# Editing a nanobody against a Bartonella TusA family sulfurtransferase

The target was a sulfurtransferase TusA family protein from Bartonella.

Target sequence: MRRLLRRQANHKQRNRSGNYLVVEKSFIYDLCGLKCPLVLLKARKKRHLLPNNITLVILSDDPLAPLDIANYCQHNNYDFKKRLENHIHHLFIIPRQNT

Starting nanobody (both chains numbered sequentially): EVQLVESGGGLVQPGGSLRLSCAASGRTVSSYNMAWFRQAPGQEREFVAGILSRRGSPLYADSVRGRFTNSRDNSKNTLYLQMNSLRAEDTAVYYCAAIRGGDGGMSTDPSEYDYWGQGTLVTVSS

Computed backbone of the complex, before any changes:
């Protein structure tokens, strides 16, 4: 049931001066073929299941998805980024870190 | 359970090309999310490219987008990574990884993957 969430994704790597670096992780969720509001509903459900150190990337071909996801991010205080590639929207739902 | 074997690594000049293969056995690759990761000395394993199980949709890290092509041949149960325009920073051990596909998503976190190959070394040197 919880195989996708069985481990925390936050790994650290030592830089040149011996300090640790935090490597960001993402979950890419392909929702192409679906229309809003279903795209938003599924994105919201998945965001709730993911840890706060994971960026959720929604793939969607619905022209309404960028607006719906952007509004969701604004309402929930997530950073939002988007990219259009090969007619597919890549919509980044980025949790803000406490630092 | 699936077993993964990478091949195709080697020494290549900057600007050159290599094609990596990941042969899978035990289970059909089409039911798995499959990904390439790489690890340079002193670094964590880094996501390079992936293929979602359901649609075979290829995904790429920004560092390789436009230079690498990830593909899957279901009839040969094999995943490929065509690497073009290679650079010194592409030098790493490349790993094939798999996890059973779910509801259309995949992680770039290596700790989420259940099955791993032993890796193949790619060296890009001038």
């Amino acid at each position: 049931m919880r195989r996708l969430l069985r481990r925390q994704a936050n790994h650290k790597q030592r830089n040149r001066s011996g300090n640790y670096l935090v490597v960001e992780k993402s979950f890419i969720y392909d929702l192409c073929g679906l229309k809003c509001p279903l795209v938003l509903l599924k994105a919201r459900k998945k965001r709730h299941l993911l840890p706060n150190n994971i960026t959720l990337v929604i793939l969607s071909d619905d022209p309404l998805a960028p607006l719906d996801i952007a509004n969701y991010c604004q309402h929930n205080n997530y950073d939002f980024k988007k990219r259009l590639e090969n007619h597919i929207h890549h919509l980044f739902i980025i949790p803000r870190q406490n630092t | 359970e699936v077993q993964l074997v990478e091949s195709g690594g080697g020494l290549v000049q900057p600007g050159g090309s290599l094609r990596l293969s990941c042969a899978a056995s035990g289970r059909t690759v089409s039911s798995y999310n499959m990904a390439w990761f790489r690890q340079a000395p002193g670094q964590e394993r880094e996501f390079v490219a992936g293929i979602l199980s359901r649609r075979g949709s290829p995904l790429y890290a920004d560092s390789v987008r436009g230079r690498f092509t990830n593909s899957r041949d279901n009839s040969k149960n094999t995943l490929y990574l065509q690497m073009n325009s290679l650079r010194a920073e592409d030098t790493a051990v490349y790993y094939c990884a798999a996890i059973r596909g779910g509801d259309g998503g995949m992680s770039t976190d290596p700790s989420e993957y259940d099955y791993w190959g032993q890796g193949t070394l790619v060296t890009v040197s001038s």

All structures and binding outcomes described here were computed rather than measured.

## The CDR3 and CDR2 loops

The first variant carried D103S in CDR3, replacing an aspartate that packed on target Y29 and formed a salt bridge with target K46. Applied to the starting design, it was predicted to be roughly binding-neutral and was not kept. Serine only grazed target F27 and Y29, suggesting that the salt bridge was dispensable.

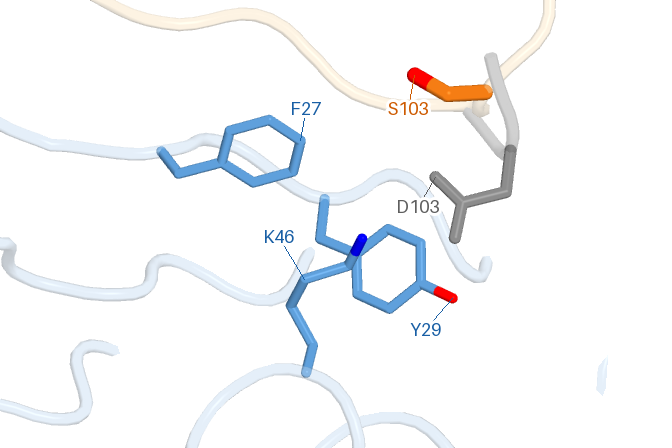
D103S beside target F27, Y29 and K46, with the old side chain gray, the new one orange and target residues blue. Here and below, any dashes link polar atoms that lie close in one sampled model; only those that persist from model to model count as bonds in the text.

G105A, M106E and D109Y came next. Binder G105 brushed target F27, I28 and Y29, M106 shared a backbone hydrogen bond with target I28, and D109 rested on target K25. Predicted affinity fell sharply. No reliable pose emerged, so contacts could not explain the loss.

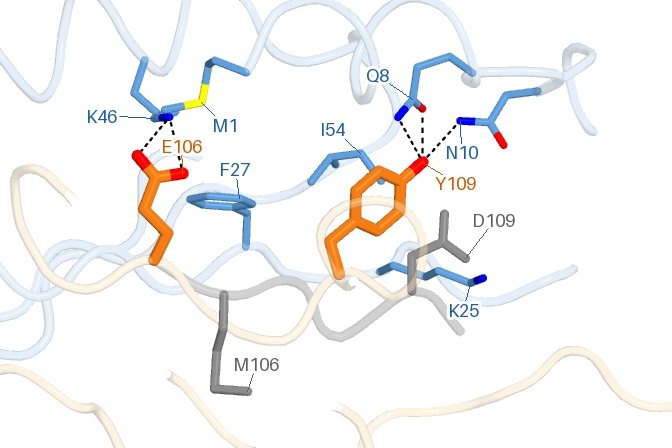
D109Y and M106E, with target K25, F27, K46 and I54.

R55Y, G105V and M106Y altered two of the same positions and replaced a CDR2 arginine salt-bridged to target D30. Here the edits greatly lowered predicted binding. The pose was again uncertain, and no single edit could be blamed.

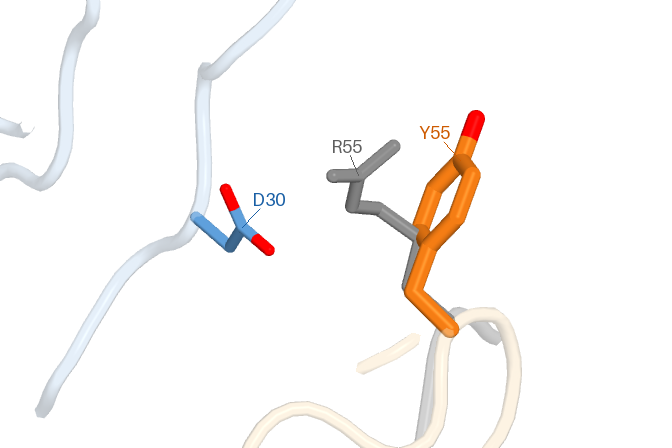
R55Y near target D30, with the variant laid onto the earlier pose.

S57N lengthened a CDR2 serine that scarcely reached target D30. Predicted binding was better than that of the starting design, and this variant became the running best. Asparagine hydrogen-bonded to D30, probably because its longer side chain brought a donor within reach of the carboxylate.

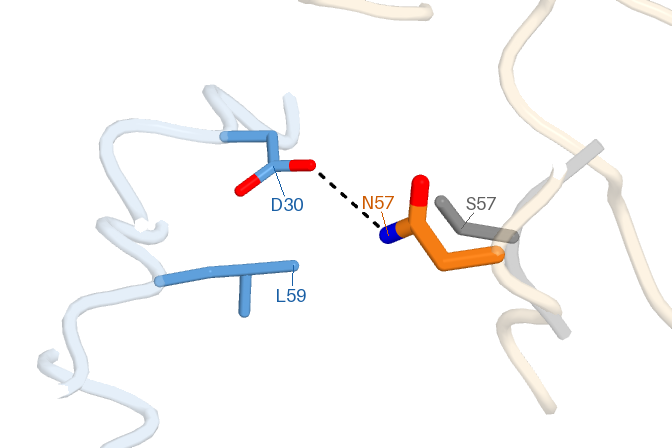
S57N, with target D30 and L59.

## The target strand and its neighbours

D109Y alone replaced an aspartate that now both packed on and formed a salt bridge with target K25. Owing to this edit, the modelled complex weakened. The pose shifted, and tyrosine lay against target K25 and I54, packing that apparently did not repay the lost charge pair in this background.

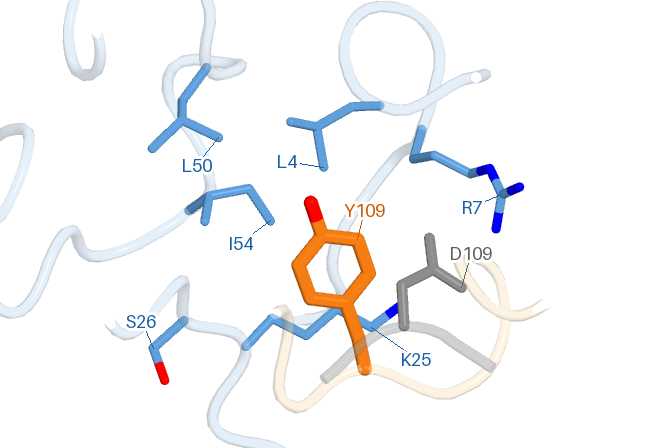
D109Y, with target K25, S26 and I54.

L52I, L59M and D109F changed the binder residues resting on target D30, I28 and K25, respectively. Together they were predicted to disfavor complex formation. In a shifted pose, isoleucine made only glancing contacts, methionine packed on target I28 and L59, and phenylalanine met target K25 and I54. Losing the K25 salt bridge may again have contributed.

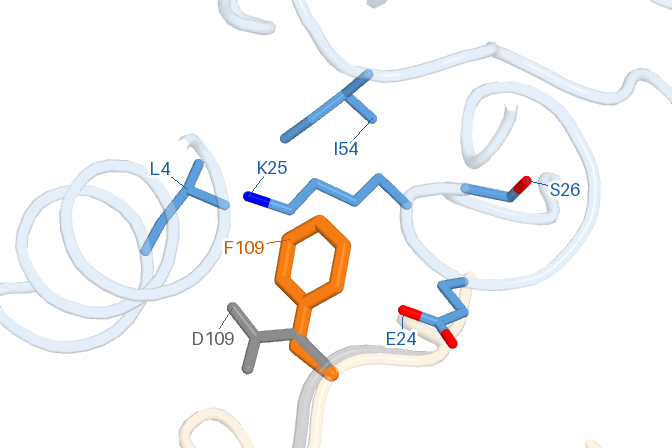
D109F near target K25 and I54, with the old binder laid onto the new pose.

T108N replaced a threonine that packed on target S26 and hydrogen-bonded to its backbone. Applied to the running best, it disfavored predicted binding. Asparagine kept those contacts, added hydrogen bonds to target S26 and the backbone of target E24, and packed on target K25. These gains did not explain the decline.

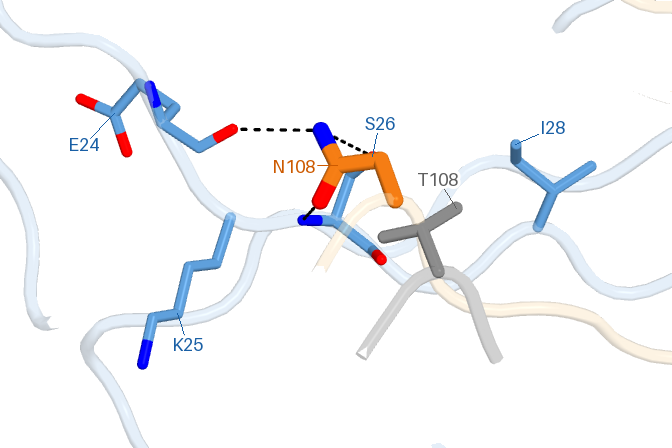
T108N, with target E24, K25 and S26.

L52P, G105N and S107H altered the leucine on target D30, the glycine beside target F27 to Y29, and a serine skimming target S26 and F27. Predicted affinity dropped steeply, and no dependable pose was found. Proline may have distorted CDR2, or the larger residues may have crowded CDR3.

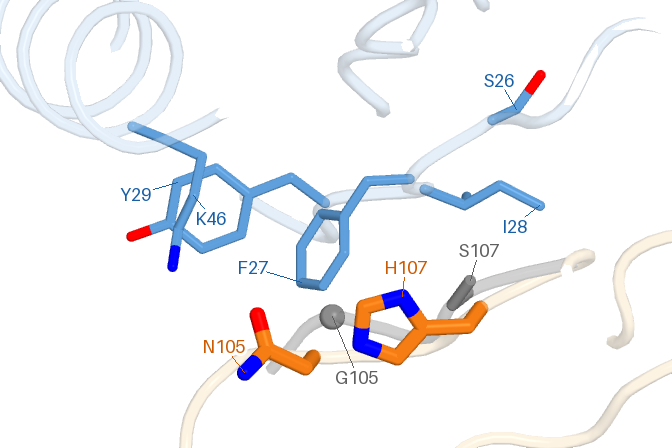
G105N and S107H near target S26 to Y29, with the variant laid onto the earlier pose.

L59F, T108N and P110A changed the leucine on target I28, the threonine on target S26, and a proline without lasting target contact. Here the edits raised predicted binding, and all three entered the running best. In a shifted pose, phenylalanine covered target I28, V57 and H90, while asparagine bonded to the backbone of target E24 and S26. Binder L52 and M106 gained packing on I28, although binder R55 lost its salt bridge. The ring plausibly suited this largely nonpolar patch, but its contribution was not isolated.

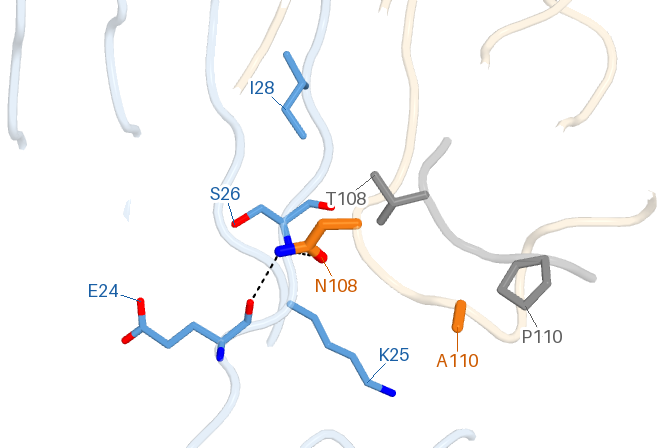
T108N and P110A, with target E24, K25, S26 and I28.

R55Y, F59Y and G104S replaced the arginine now lying on target C32, the new phenylalanine, and a glycine backbone-bonded to target D30. Predicted binding was far worse than that of the running best. All three positions kept their contacts, and serine added packing on target Y29 and D30, but binder R54 lost its bonds to target D30 and C32. An awkwardly buried hydroxyl or a strained loop may have been responsible.

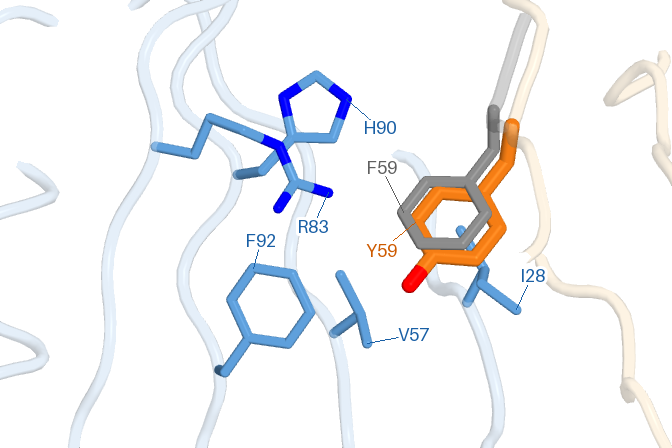
F59Y, with target I28, V57, H90 and F92.

D103S, S107N and D109Y replaced the aspartates paired with target K46 and K25 and the serine beside target S26 and F27. With these edits, the modelled complex stayed about as strong, and the running best was unchanged. The pose moved, positions 103 and 107 touched the target only lightly, and binder L52 lost its packing on target D30. Tyrosine packed on target K25 and I54, perhaps offsetting the lost salt bridges.

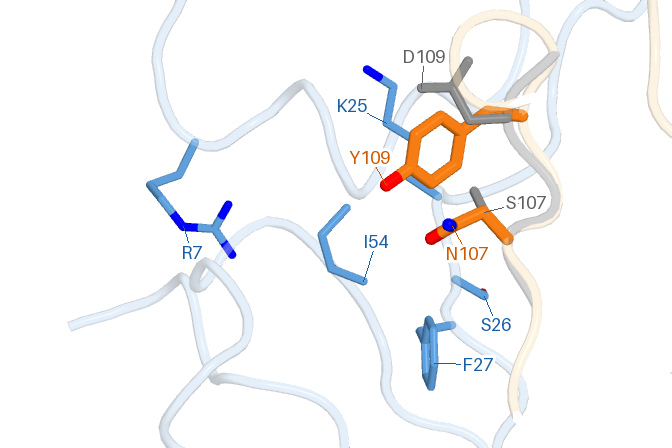
D109Y and S107N, with target K25, S26, F27 and I54.

F59M, S107R and S111Y changed the ring on target I28, V57 and H90, the same lightly touching serine, and a serine with no stable contact. They were predicted to strongly disfavor complex formation. The pose shifted, arginine reached target S26, F27 and I54, and tyrosine grazed target R6. Methionine packed on target I28, D30 and L59 but left V57 and H90, a plausible part of the loss.

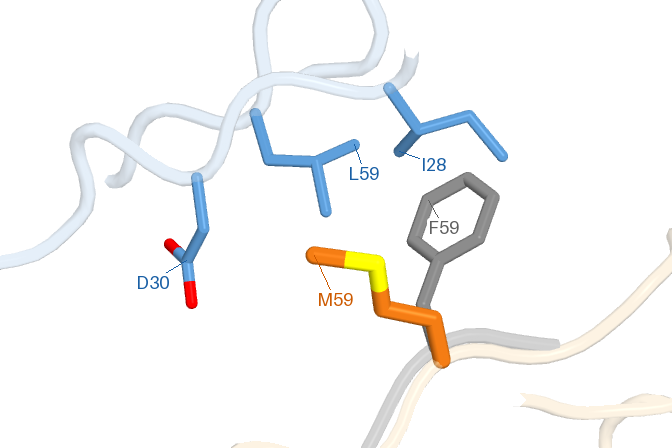
F59M near target I28, D30 and L59, with the old binder laid onto the new pose.

L52A, S107N and D109Y shortened the leucine on target I28 and D30 and revisited the residues beside target S26 and K25. Applied to the running best, they favored predicted binding and were all carried forward. Alanine made no lasting contact, asparagine remained peripheral, and tyrosine packed on target K25 and I54. Binder R55, N57 and F59 gained packing on target D30, I88 and F92, respectively, while binder R54 lost its bonds to target D30 and C32. The smaller residue may have let CDR2 settle closer, although this variant also retained D103, unlike the earlier one with S107N and D109Y.

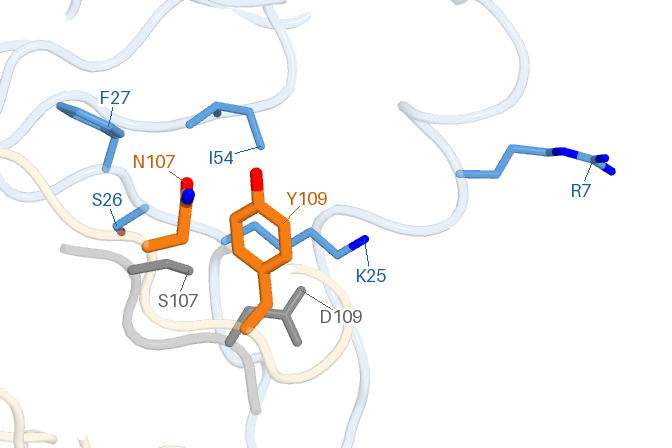
D109Y and S107N, with target R7, K25, S26, F27 and I54.

## Around target F27, I28 and Y29

D103E, G105V and N107L altered the aspartate on target Y29 and K46 and two residues in light contact with target F27. Predicted affinity relative to the running best fell heavily. The pose shifted, glutamate lost the salt bridge, and valine and leucine packed on F27. Their bulk may have displaced the loop.

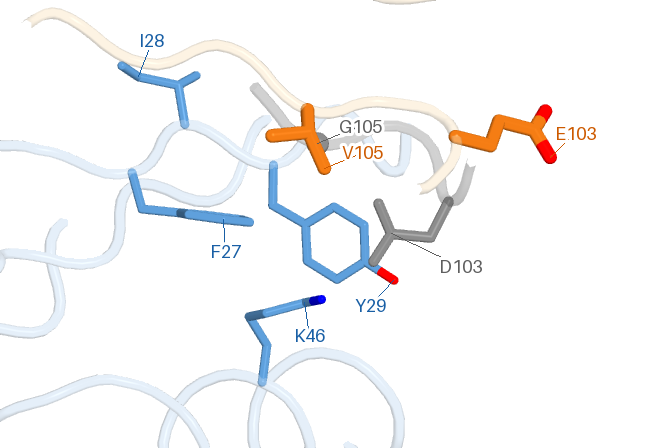
G105V and D103E, with target F27, I28, Y29 and K46.

D103S, G104D and G105N replaced that same aspartate and both following glycines, which lay along target F27 to D30. Here the edits greatly lowered predicted binding. Serine lost steady contact, and asparagine packed on target F27 and Y29. The new aspartate kept the backbone bond but pressed against target D30, possibly causing charge repulsion.

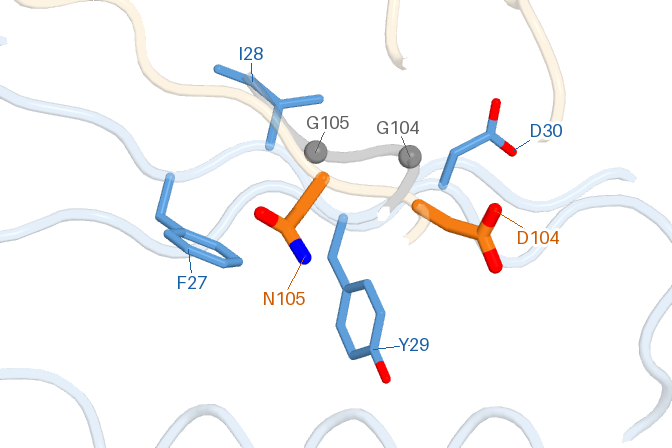
G104D and G105N, with target F27, I28, Y29 and D30.

G105W alone replaced the glycine skimming target F27, I28 and Y29. Predicted binding was worse than that of the running best, even though tryptophan packed on F27 and Y29. Every variant replacing this glycine fared worse, suggesting that the loop needed its small size or backbone freedom.

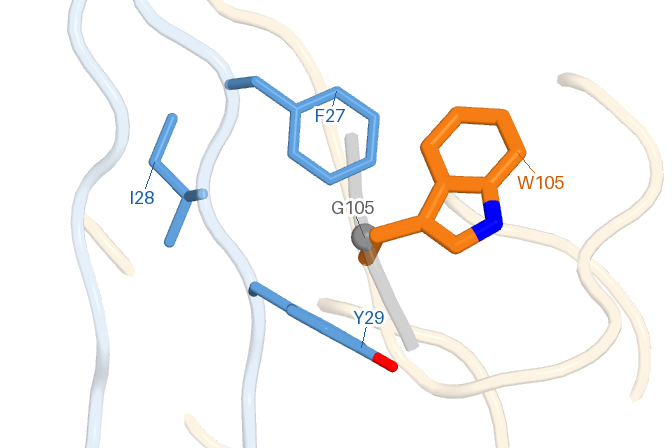
G105W, with target F27, I28 and Y29.

R55V, F59L and N108A shortened the arginine on target D30, the ring on target I28, V57, H90 and F92, and the asparagine along target E24 to S26. Owing to these edits, the modelled complex weakened greatly. No trustworthy pose was obtained, though trimming three contacting side chains at once was a plausible cause.

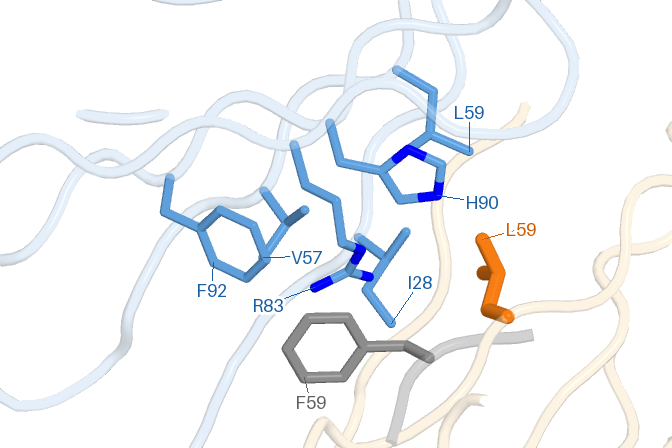
F59L, with target I28, V57, H90 and F92.

## What the predictions favored

The best design overall carried L52A, S57N, L59F, S107N, T108N, D109Y and P110A. It had a confidently modelled interface and was predicted to bind far better than the start.

Final sequence: EVQLVESGGGLVQPGGSLRLSCAASGRTVSSYNMAWFRQAPGQEREFVAGIASRRGNPFYADSVRGRFTNSRDNSKNTLYLQMNSLRAEDTAVYYCAAIRGGDGGMNNYASEYDYWGQGTLVTVSS

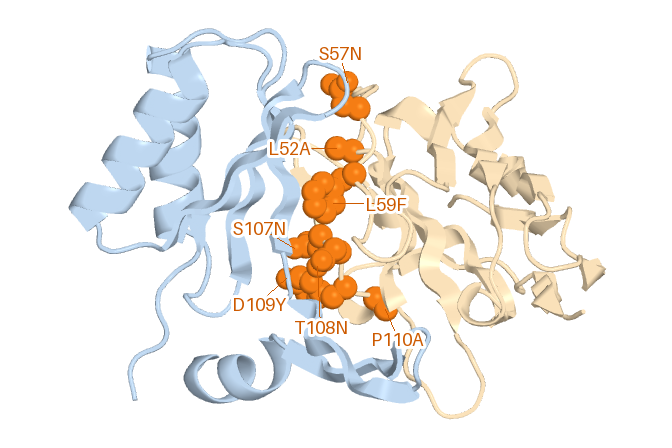
The whole final complex, with the target pale blue, the binder pale orange and side chains differing from the start as orange spheres.

The predictions favored a CDR3 running along the target strand, with binder G104, M106 and N108 forming backbone hydrogen bonds to target D30, I28 and S26. In CDR2 they favored a hydrogen-bond donor at 57 facing target D30, the only isolated improvement, and phenylalanine at 59 over target I28, V57, H90 and F92. Framework R65 and E89 formed salt bridges with target E85 and R16 but were never varied, while the bridge from binder D103 to target K46 appeared optional.

Alanine at binder position 52, asparagine at 108 and tyrosine at 109 were favored only in combinations, and the latter two were unfavorable alone. The predictions argued most clearly against replacing binder G105. Replacing binder G104, M106, R55 or, once installed, F59 also fared poorly, though always alongside other edits. Extra contacts did not by themselves ensure better predicted binding.